# Nanobody mutants against a Flavobacteriaceae methyltransferase type 11

Target, methyltransferase type 11 (possibly a single domain of it): MDVTIYKTNVNNEHVAQQVITQLQAIIPDFMINFDLEDCDNILRLSGNRMVSDLVIQCLTSNGFECSEIV

Starting nanobody, numbered sequentially along the chain: QVQLVESGGGLVQPGGSLRLSCAASGFSSSITMMAWFRQAPGKEREGVSWLALSLGITTYVDSVKDRFTISRHNANNTVYLQMNMLKPEDTAIYYCAASELIRRRGRYYYEYYWGQGTQVTVSS

A model of the two together, with the target as the first chain:
Amino acid sequence: MDVTIYKTNVNNEHVAQQVITQLQAIIPDFMINFDLEDCDNILRLSGNRMVSDLVIQCLTSNGFECSEIV
Amino acid sequence: QVQLVESGGGLVQPGGSLRLSCAASGFSSSITMMAWFRQAPGKEREGVSWLALSLGITTYVDSVKDRFTISRHNANNTVYLQMNMLKPEDTAIYYCAASELIRRRGRYYYEYYWGQGTQVTVSS
Repeated sequence: MDVTIYKTNVNNEHVAQQVITQLQAIIPDFMINFDLEDCDNILRLSGNRMVSDLVIQCLTSNGFECSEIV
Repeated sequence: QVQLVESGGGLVQPGGSLRLSCAASGFSSSITMMAWFRQAPGKEREGVSWLALSLGITTYVDSVKDRFTISRHNANNTVYLQMNMLKPEDTAIYYCAASELIRRRGRYYYEYYWGQGTQVTVSS
């Protein structure tokens, strides 16, 4: 199981809750952690398949930035 | 406190059908997902099907897609797994699960609650 980390500009708790709920519905097989106390508003996903395109599309379609940290 | 009790398991021949039920109690608005997991002998527990409660979206692993259906009856807090065209590979203990969204100081993550499981055996 691999951990993938994303930098985002989601800095509001209400928006973060909406985003994580939408992601859970799309990728329910992943463990999802969203940390807004980090200055990069870190989204962490743990799972067994490649989902970066889905995650980035989910955030950008809602008007937020999202980039995978390598 | 969330409590989940599974029922409906049993022995069935290949190609047969079973319907599993999960009676849920102690739910709060922070419970966002109901799911079915399974564990075959000597293997790790794996997810099978998920139901996002507020959105109504259902998801399945490829191996059960078009054969299994997860559903919920609004009147009685019961989640079902209809299993059709059963194969010997589906033999496992099936667990009902619920996920709770936890919020702590700007961190958001999920915790799972588990039932005790119901045995499904597919054998000729």

All structures and shifts in binding described here are computational predictions, unconfirmed by measurement.

## R107S and Y108K

Modelled with the target, the R107S/Y108K mutant is seemingly a much weaker binder than the starting parent sequence. In the parent's CDR3, R107 forms a salt bridge with target D35. Y108 packs against target helix residues E13, A16 and Q17, and hydrogen-bonds to the backbones of target E13 and F34. The mutant has no reliable pose, and the two changes cannot be judged separately.

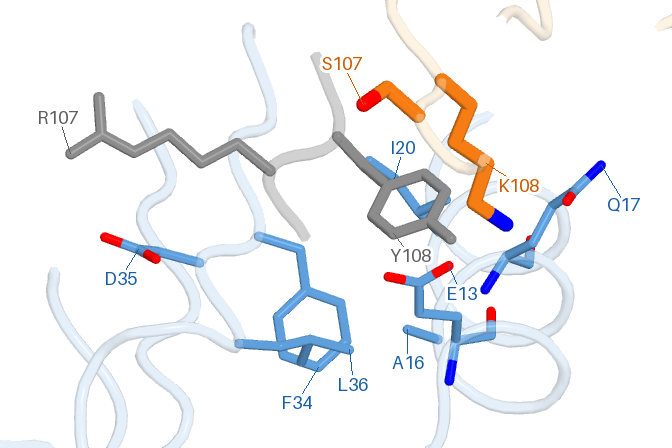
R107S and Y108K laid onto the parent's pose near target E13, Q17, F34 and D35, with old side chains gray, new ones orange and target residues blue. In every panel, a dashed line is a polar contact in that particular model; only those that persist from model to model count as bonds in the text.

## M33A

The M33A mutant is predicted to bind more weakly than the parent sequence. M33, in CDR1, lies against target Q24 and P28, where the helix gives way to a loop. With alanine, the binder's placement becomes uncertain. A methyl group probably cannot reach the surface that methionine covers.

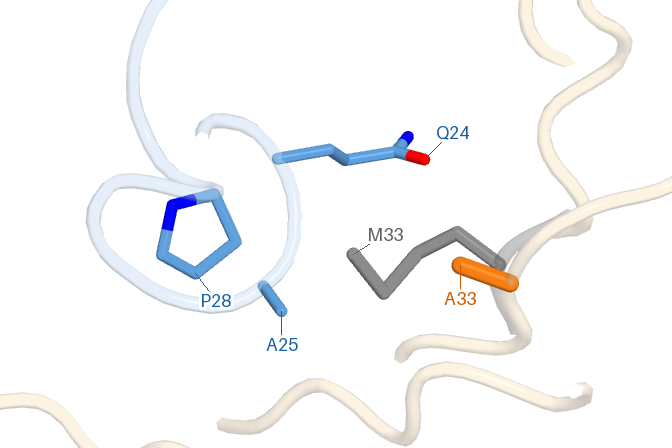
M33A beside target Q24, A25 and P28.

## S54L

If S54L is made, binding is expected to be comparable. This CDR2 serine only grazes target T21, and leucine does the same, so the added hydrophobic bulk apparently finds little to bury.

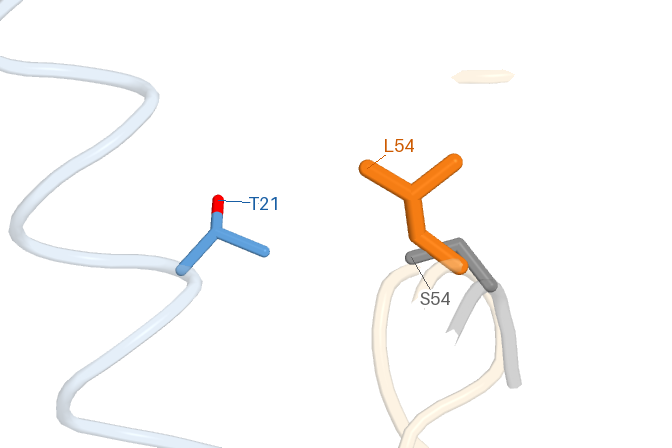
S54L near target T21.

## S54N

Computed binding places S54N level with the parent sequence. The faint contact with target T21 gives way to no consistent contact at all. Since serine, leucine and asparagine fare alike, position 54 seems to contribute little.

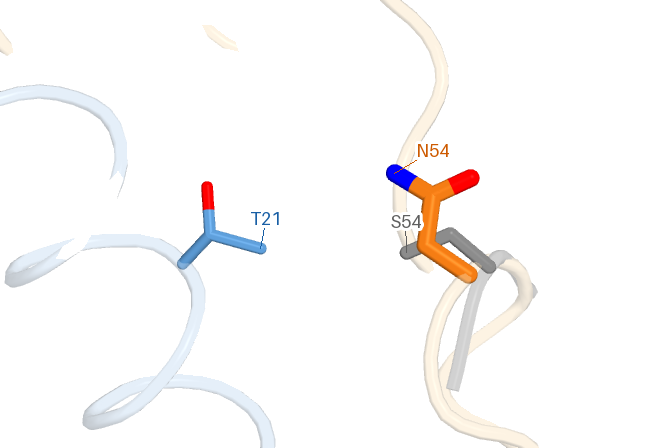
S54N shown with target T21.

## L55R and Y108R

For L55R with Y108R, the predicted effect on binding is strongly unfavorable. L55 in CDR2 only brushes target T21 and A25, whereas Y108 is well seated against the target helix. No dependable pose emerges with the arginines. Both mutants with a long, positive side chain at 108 fare badly, but each carries a second change, so that explanation is tentative.

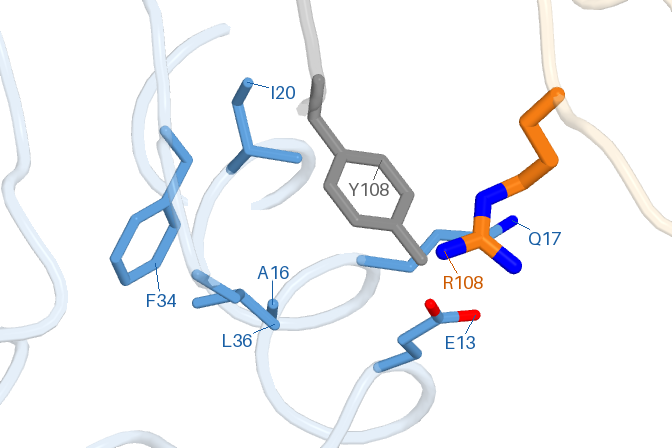
Y108R laid onto the parent's pose, with target E13, A16, Q17, I20 and F34.

## I57F

I57F is evaluated for its effect on binding, and the computed call is unfavorable. I57 in CDR2 makes only glancing contact with target A25, yet the phenylalanine mutant has no well-defined pose. So light a contact does not explain the result.

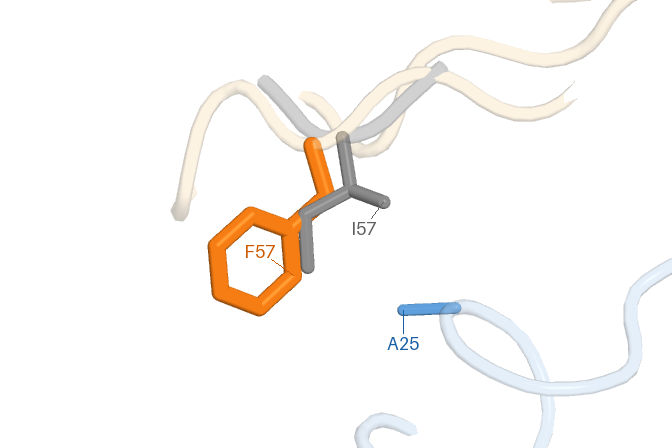
I57F near target A25.

## L101S

In the modelled complex, L101S appears to be a weaker binder. L101 in CDR3 rests on target Q17 and I20, about a helical turn apart. With serine, the binder cannot be placed reliably. A small polar side chain presumably leaves target I20 without a needed hydrophobic partner.

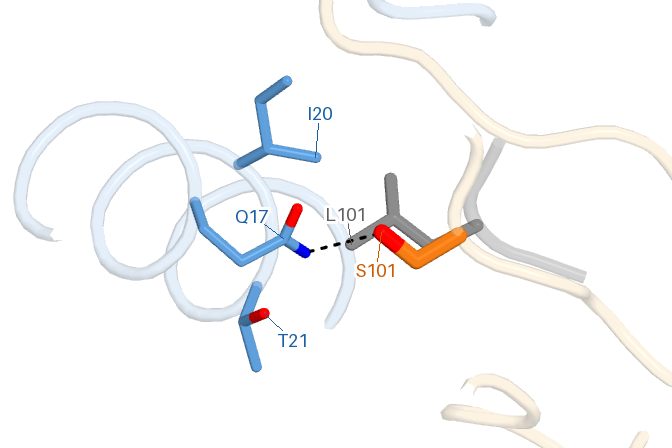
L101S facing target Q17, I20 and T21.

## Y110Q

The Y110Q mutant is predicted to bind far more strongly and becomes the parent sequence. Y110 in CDR3 packs against target I20, Q24 and I32, with hydrogen bonds to Q24 and the I20 backbone. Q110 instead lies on target M31 and hydrogen-bonds to the backbone of target I32, on the strand.

Elsewhere, binder L55 gains packing on target T21 and binder Y108 on target F34. Binder S99 loses its hydrogen bond to target Q24, and binder L101 its packing on target Q17. The slimmer, flexible side chain may let CDR3 settle more comfortably along the strand.

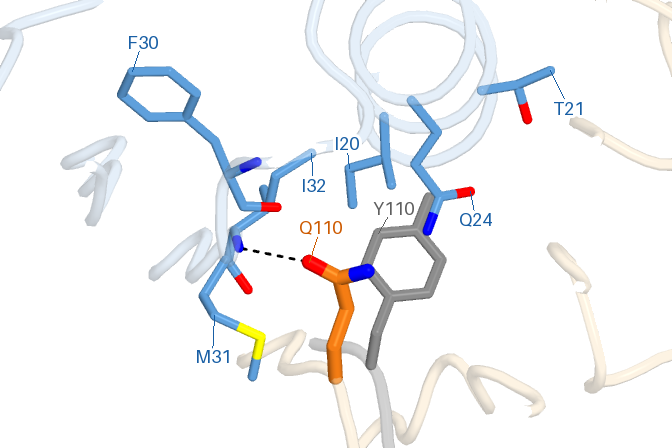
Y110Q among target I20, Q24, M31 and I32.

## L101W

With L101W added to Y110Q, binding is predicted to be poorer. L101 packs on target I20, but tryptophan meets target E13, A16, F34 and L36, and the binder adopts a different pose. The indole may be too large for the leucine's place, so its new contacts likely come at the expense of the original fit.

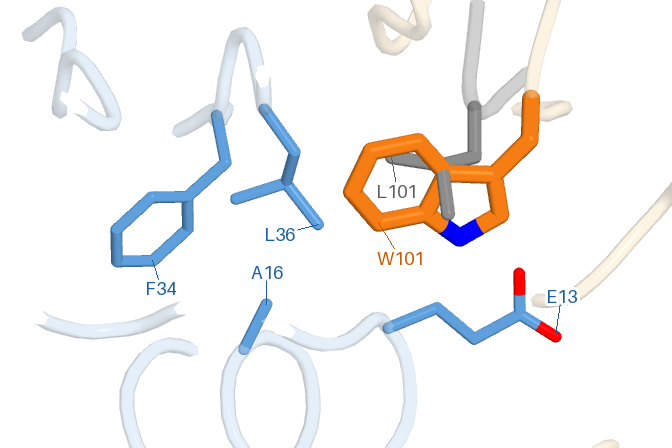
L101W with target E13, A16, F34 and L36, the parent laid onto the mutant's pose.

## Y112V

Y112V falls below the parent sequence in computed binding. Tyrosine and valine at this CDR3 position both pack on target M31, but binder Y108 loses its packing on target E13. The ring may cover the methionine better or help support the loop; the contacts do not settle which.

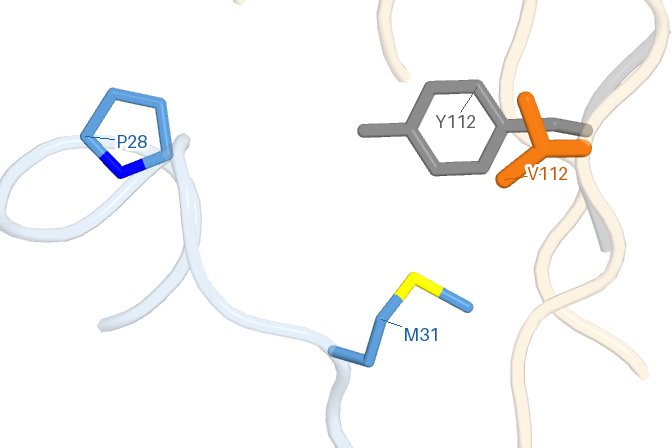
Y112V beside target P28 and M31.

## Y108K

For Y108K alone, the expected effect on binding is strongly unfavorable. In the parent sequence, Y108 packs on target E13, Q17, I20 and F34 and pairs its backbone with F34. The lysine mutant yields no trustworthy pose. Although target E13 is acidic, this partly hydrophobic site between helix and strand seems to suit a charged side chain poorly, in keeping with both earlier double mutants.

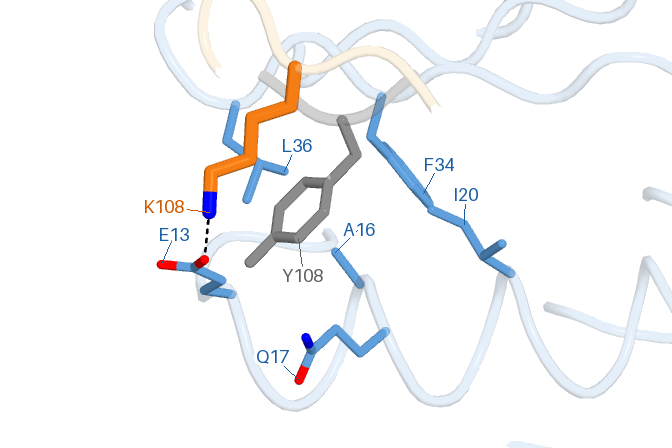
Y108K among target E13, A16, Q17, I20 and F34.

## Y108V

Y108V is assessed against the target, and the computed call is strongly favorable, so it joins Y110Q in the parent sequence. Valine keeps the backbone hydrogen bond with target F34 and the packing on target E13, Q17 and I20, while trading packing on F34 for A16. Compact, nonpolar and well suited to extended backbones, it may fit this site more snugly than tyrosine.

Binder W50 gains a hydrogen bond to the target P28 backbone, and binder L101 regains target Q17. Binder R103 swaps its salt bridge with target E13 for a hydrogen bond to target Q17, and binder L55 no longer packs on target T21.

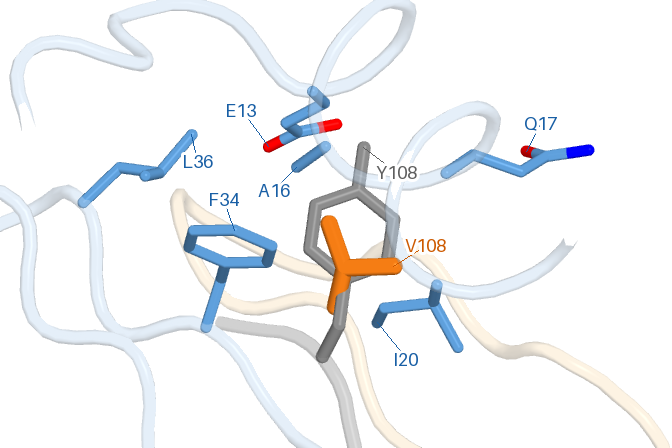
Y108V with target E13, A16, Q17, I20 and F34.

## R107Y

Modelled on the target, R107Y is seemingly no different as a binder and is not carried forward. The arginine's salt bridge to target D35 is replaced by a hydrogen bond and packing against the same residue. Positive charge therefore looks dispensable here, provided D35 stays engaged.

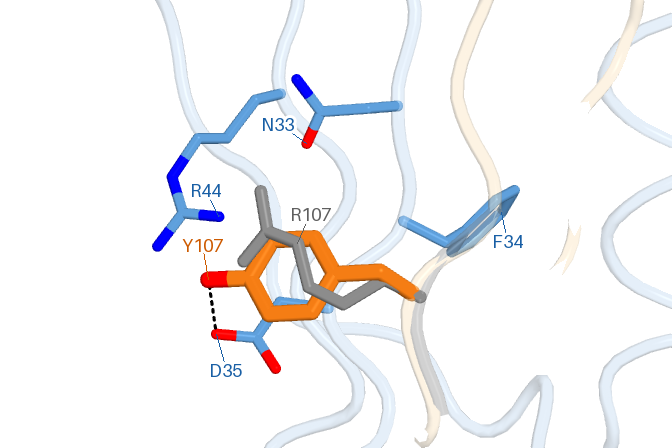
R107Y beside target N33, F34 and D35.

## A52R and R105F

The A52R/R105F mutant is predicted to bind much more weakly than the parent sequence. Position 52 in CDR2 packs on target A25 as either alanine or arginine, and position 105 in CDR3 stays only marginally in contact with target E13 and E37. Binder I57 loses packing on target A25, and binder Q110 on target M31. Arginine may crowd the helix end, or removing R105 may cost attraction to the target's glutamates, but neither change is isolated.

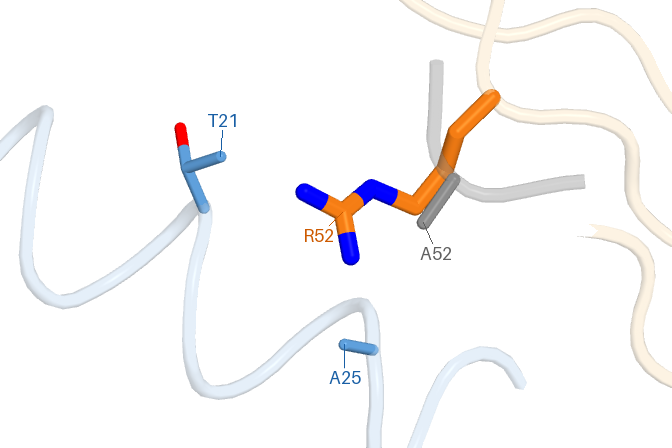
A52R near target T21 and A25.

## S99Y

If S99Y is made, the prediction is for comparable binding, and the parent sequence stands. S99 in CDR3 now only skims target Q24, and tyrosine only skims target Q24 and P28. Binder Q110 loses its packing on target M31. The ring seems to be tolerated without gaining a useful hold.

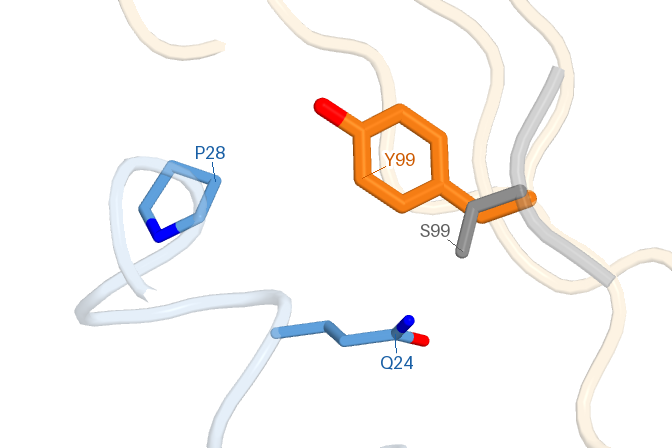
S99Y near target Q24 and P28.

## R107N

Computed binding puts R107N below the parent sequence. The salt bridge with target D35 disappears, leaving only faint contacts with target E13, F34, D35 and E37. Binder M33 also loses packing on target Q24. Asparagine is probably too short to engage D35 as arginine and tyrosine do.

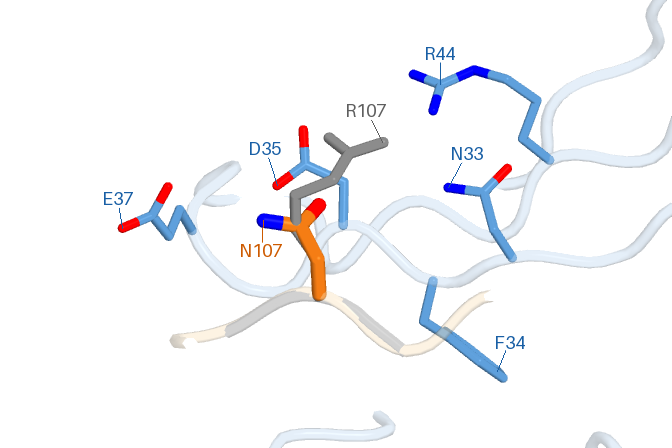
R107N with target N33, F34, D35 and E37.

## L101F

For L101F, the predicted effect on binding is strongly unfavorable. Phenylalanine keeps the packing on target Q17 and I20 and adds target T21. Binder Y109 gains packing on target N33 and binder Q110 on target Q24, while binder R103 loses its packing on target Q17. These contacts do not account for so large a drop. Together with L101W, the result suggests that an aromatic ring fits badly against this face of the helix.

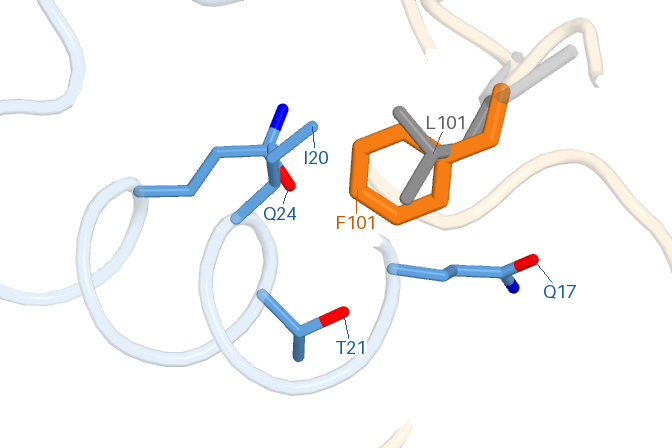
L101F facing target Q17, I20, T21 and Q24.

## A52H and L101I

A52H and L101I are evaluated together, and the computed call on binding is favorable, so both enter the parent sequence. Where A52 packs only on target A25, histidine also reaches target Q24 and hydrogen-bonds to the target T21 backbone. Isoleucine keeps the leucine's contacts with target Q17 and I20 and adds T21, without aromatic bulk.

Binder T32 gains packing on target T21 and binder Y109 on target N33, while binder I57 loses target A25. Both new side chains plausibly improve the fit to the helix, but neither can be credited alone.

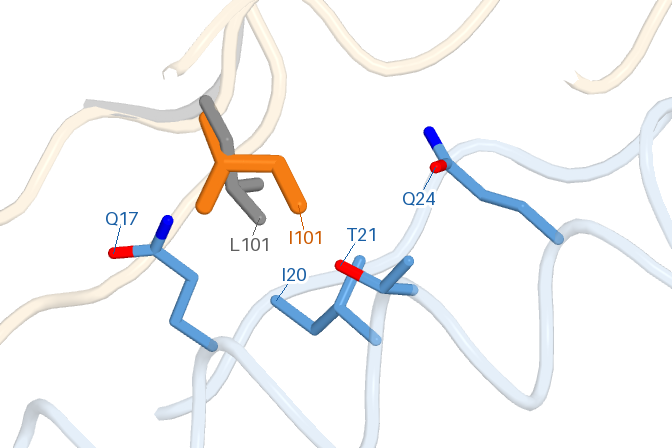
L101I against target Q17, I20, T21 and Q24.

## Q110M

In complex with the target, Q110M is modelled as no different in binding, and Q110 stays. Methionine keeps the packing on target M31, adds target I20 and I32, and hydrogen-bonds to I32 through its own backbone. Binder R107 gains packing on target D35. The tie suggests that a flexible, unbranched side chain along the strand matters more here than an amide group.

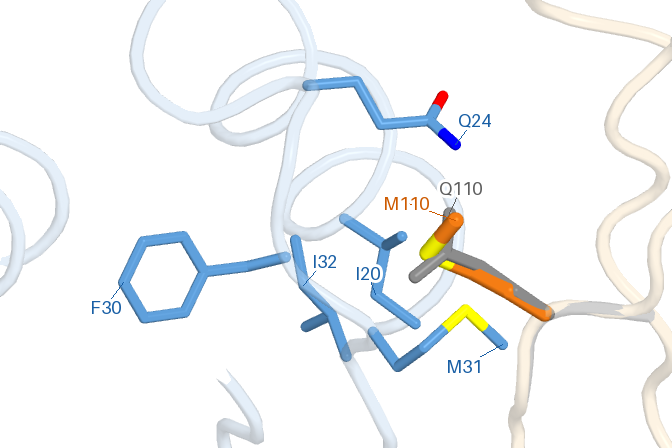
Q110M among target I20, Q24, M31 and I32.

## The final sequence

The best design carries A52H, L101I, Y108V and Y110Q. It is predicted to bind far better than the starting nanobody, and its interface is modelled with confidence.

Final nanobody: QVQLVESGGGLVQPGGSLRLSCAASGFSSSITMMAWFRQAPGKEREGVSWLHLSLGITTYVDSVKDRFTISRHNANNTVYLQMNMLKPEDTAIYYCAASEIIRRRGRVYQEYYWGQGTQVTVSS

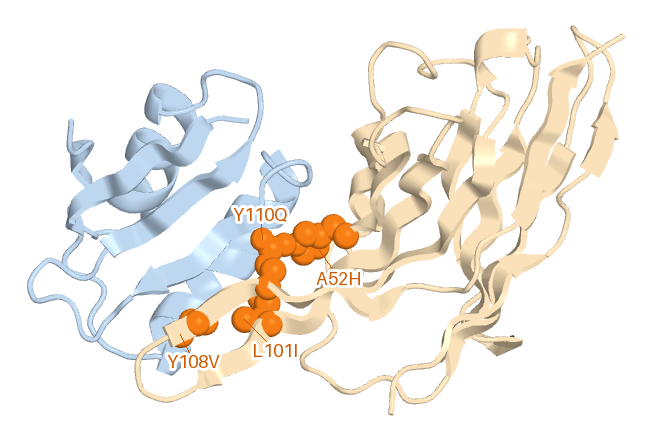
The whole final complex, with the target pale blue, the binder pale orange and the changed side chains as orange spheres.

## What this target wants from a binder

The predictions favor a CDR3 that covers the target helix from E13 to T21 while running along the target strand from M31 to D35. Backbone hydrogen bonds from binder G106 to target L36 and from binder V108 to target F34 hold that arrangement. The largest predicted gains come from replacing tyrosines: with compact, nonpolar valine at binder 108, and with flexible glutamine at binder 110, where methionine serves equally well.

Binder 101 favors a medium-sized aliphatic side chain, leucine or isoleucine, over target Q17 and I20. Binder 107 does best with a side chain able to reach target D35, such as arginine or tyrosine, although that contact is not prominent in the final model. Binder 112 prefers tyrosine to valine against target M31.

At the helix end and the following loop, the predictions favor keeping binder M33 on target Q24 and P28. Binder T32, W50 and T59 also contact this region but are untested. H52 fits here too, though its benefit is seen only together with L101I. Binder positions 54 and 99 tolerate the changes tried without gaining from them.

The predictions argue against lysine, and probably arginine, at binder 108, aromatic rings or serine at 101, asparagine at 107, alanine at 33, phenylalanine at 57, and the A52R/R105F pair. Throughout, side chains that fit the available space fare better than those that merely touch more of the target.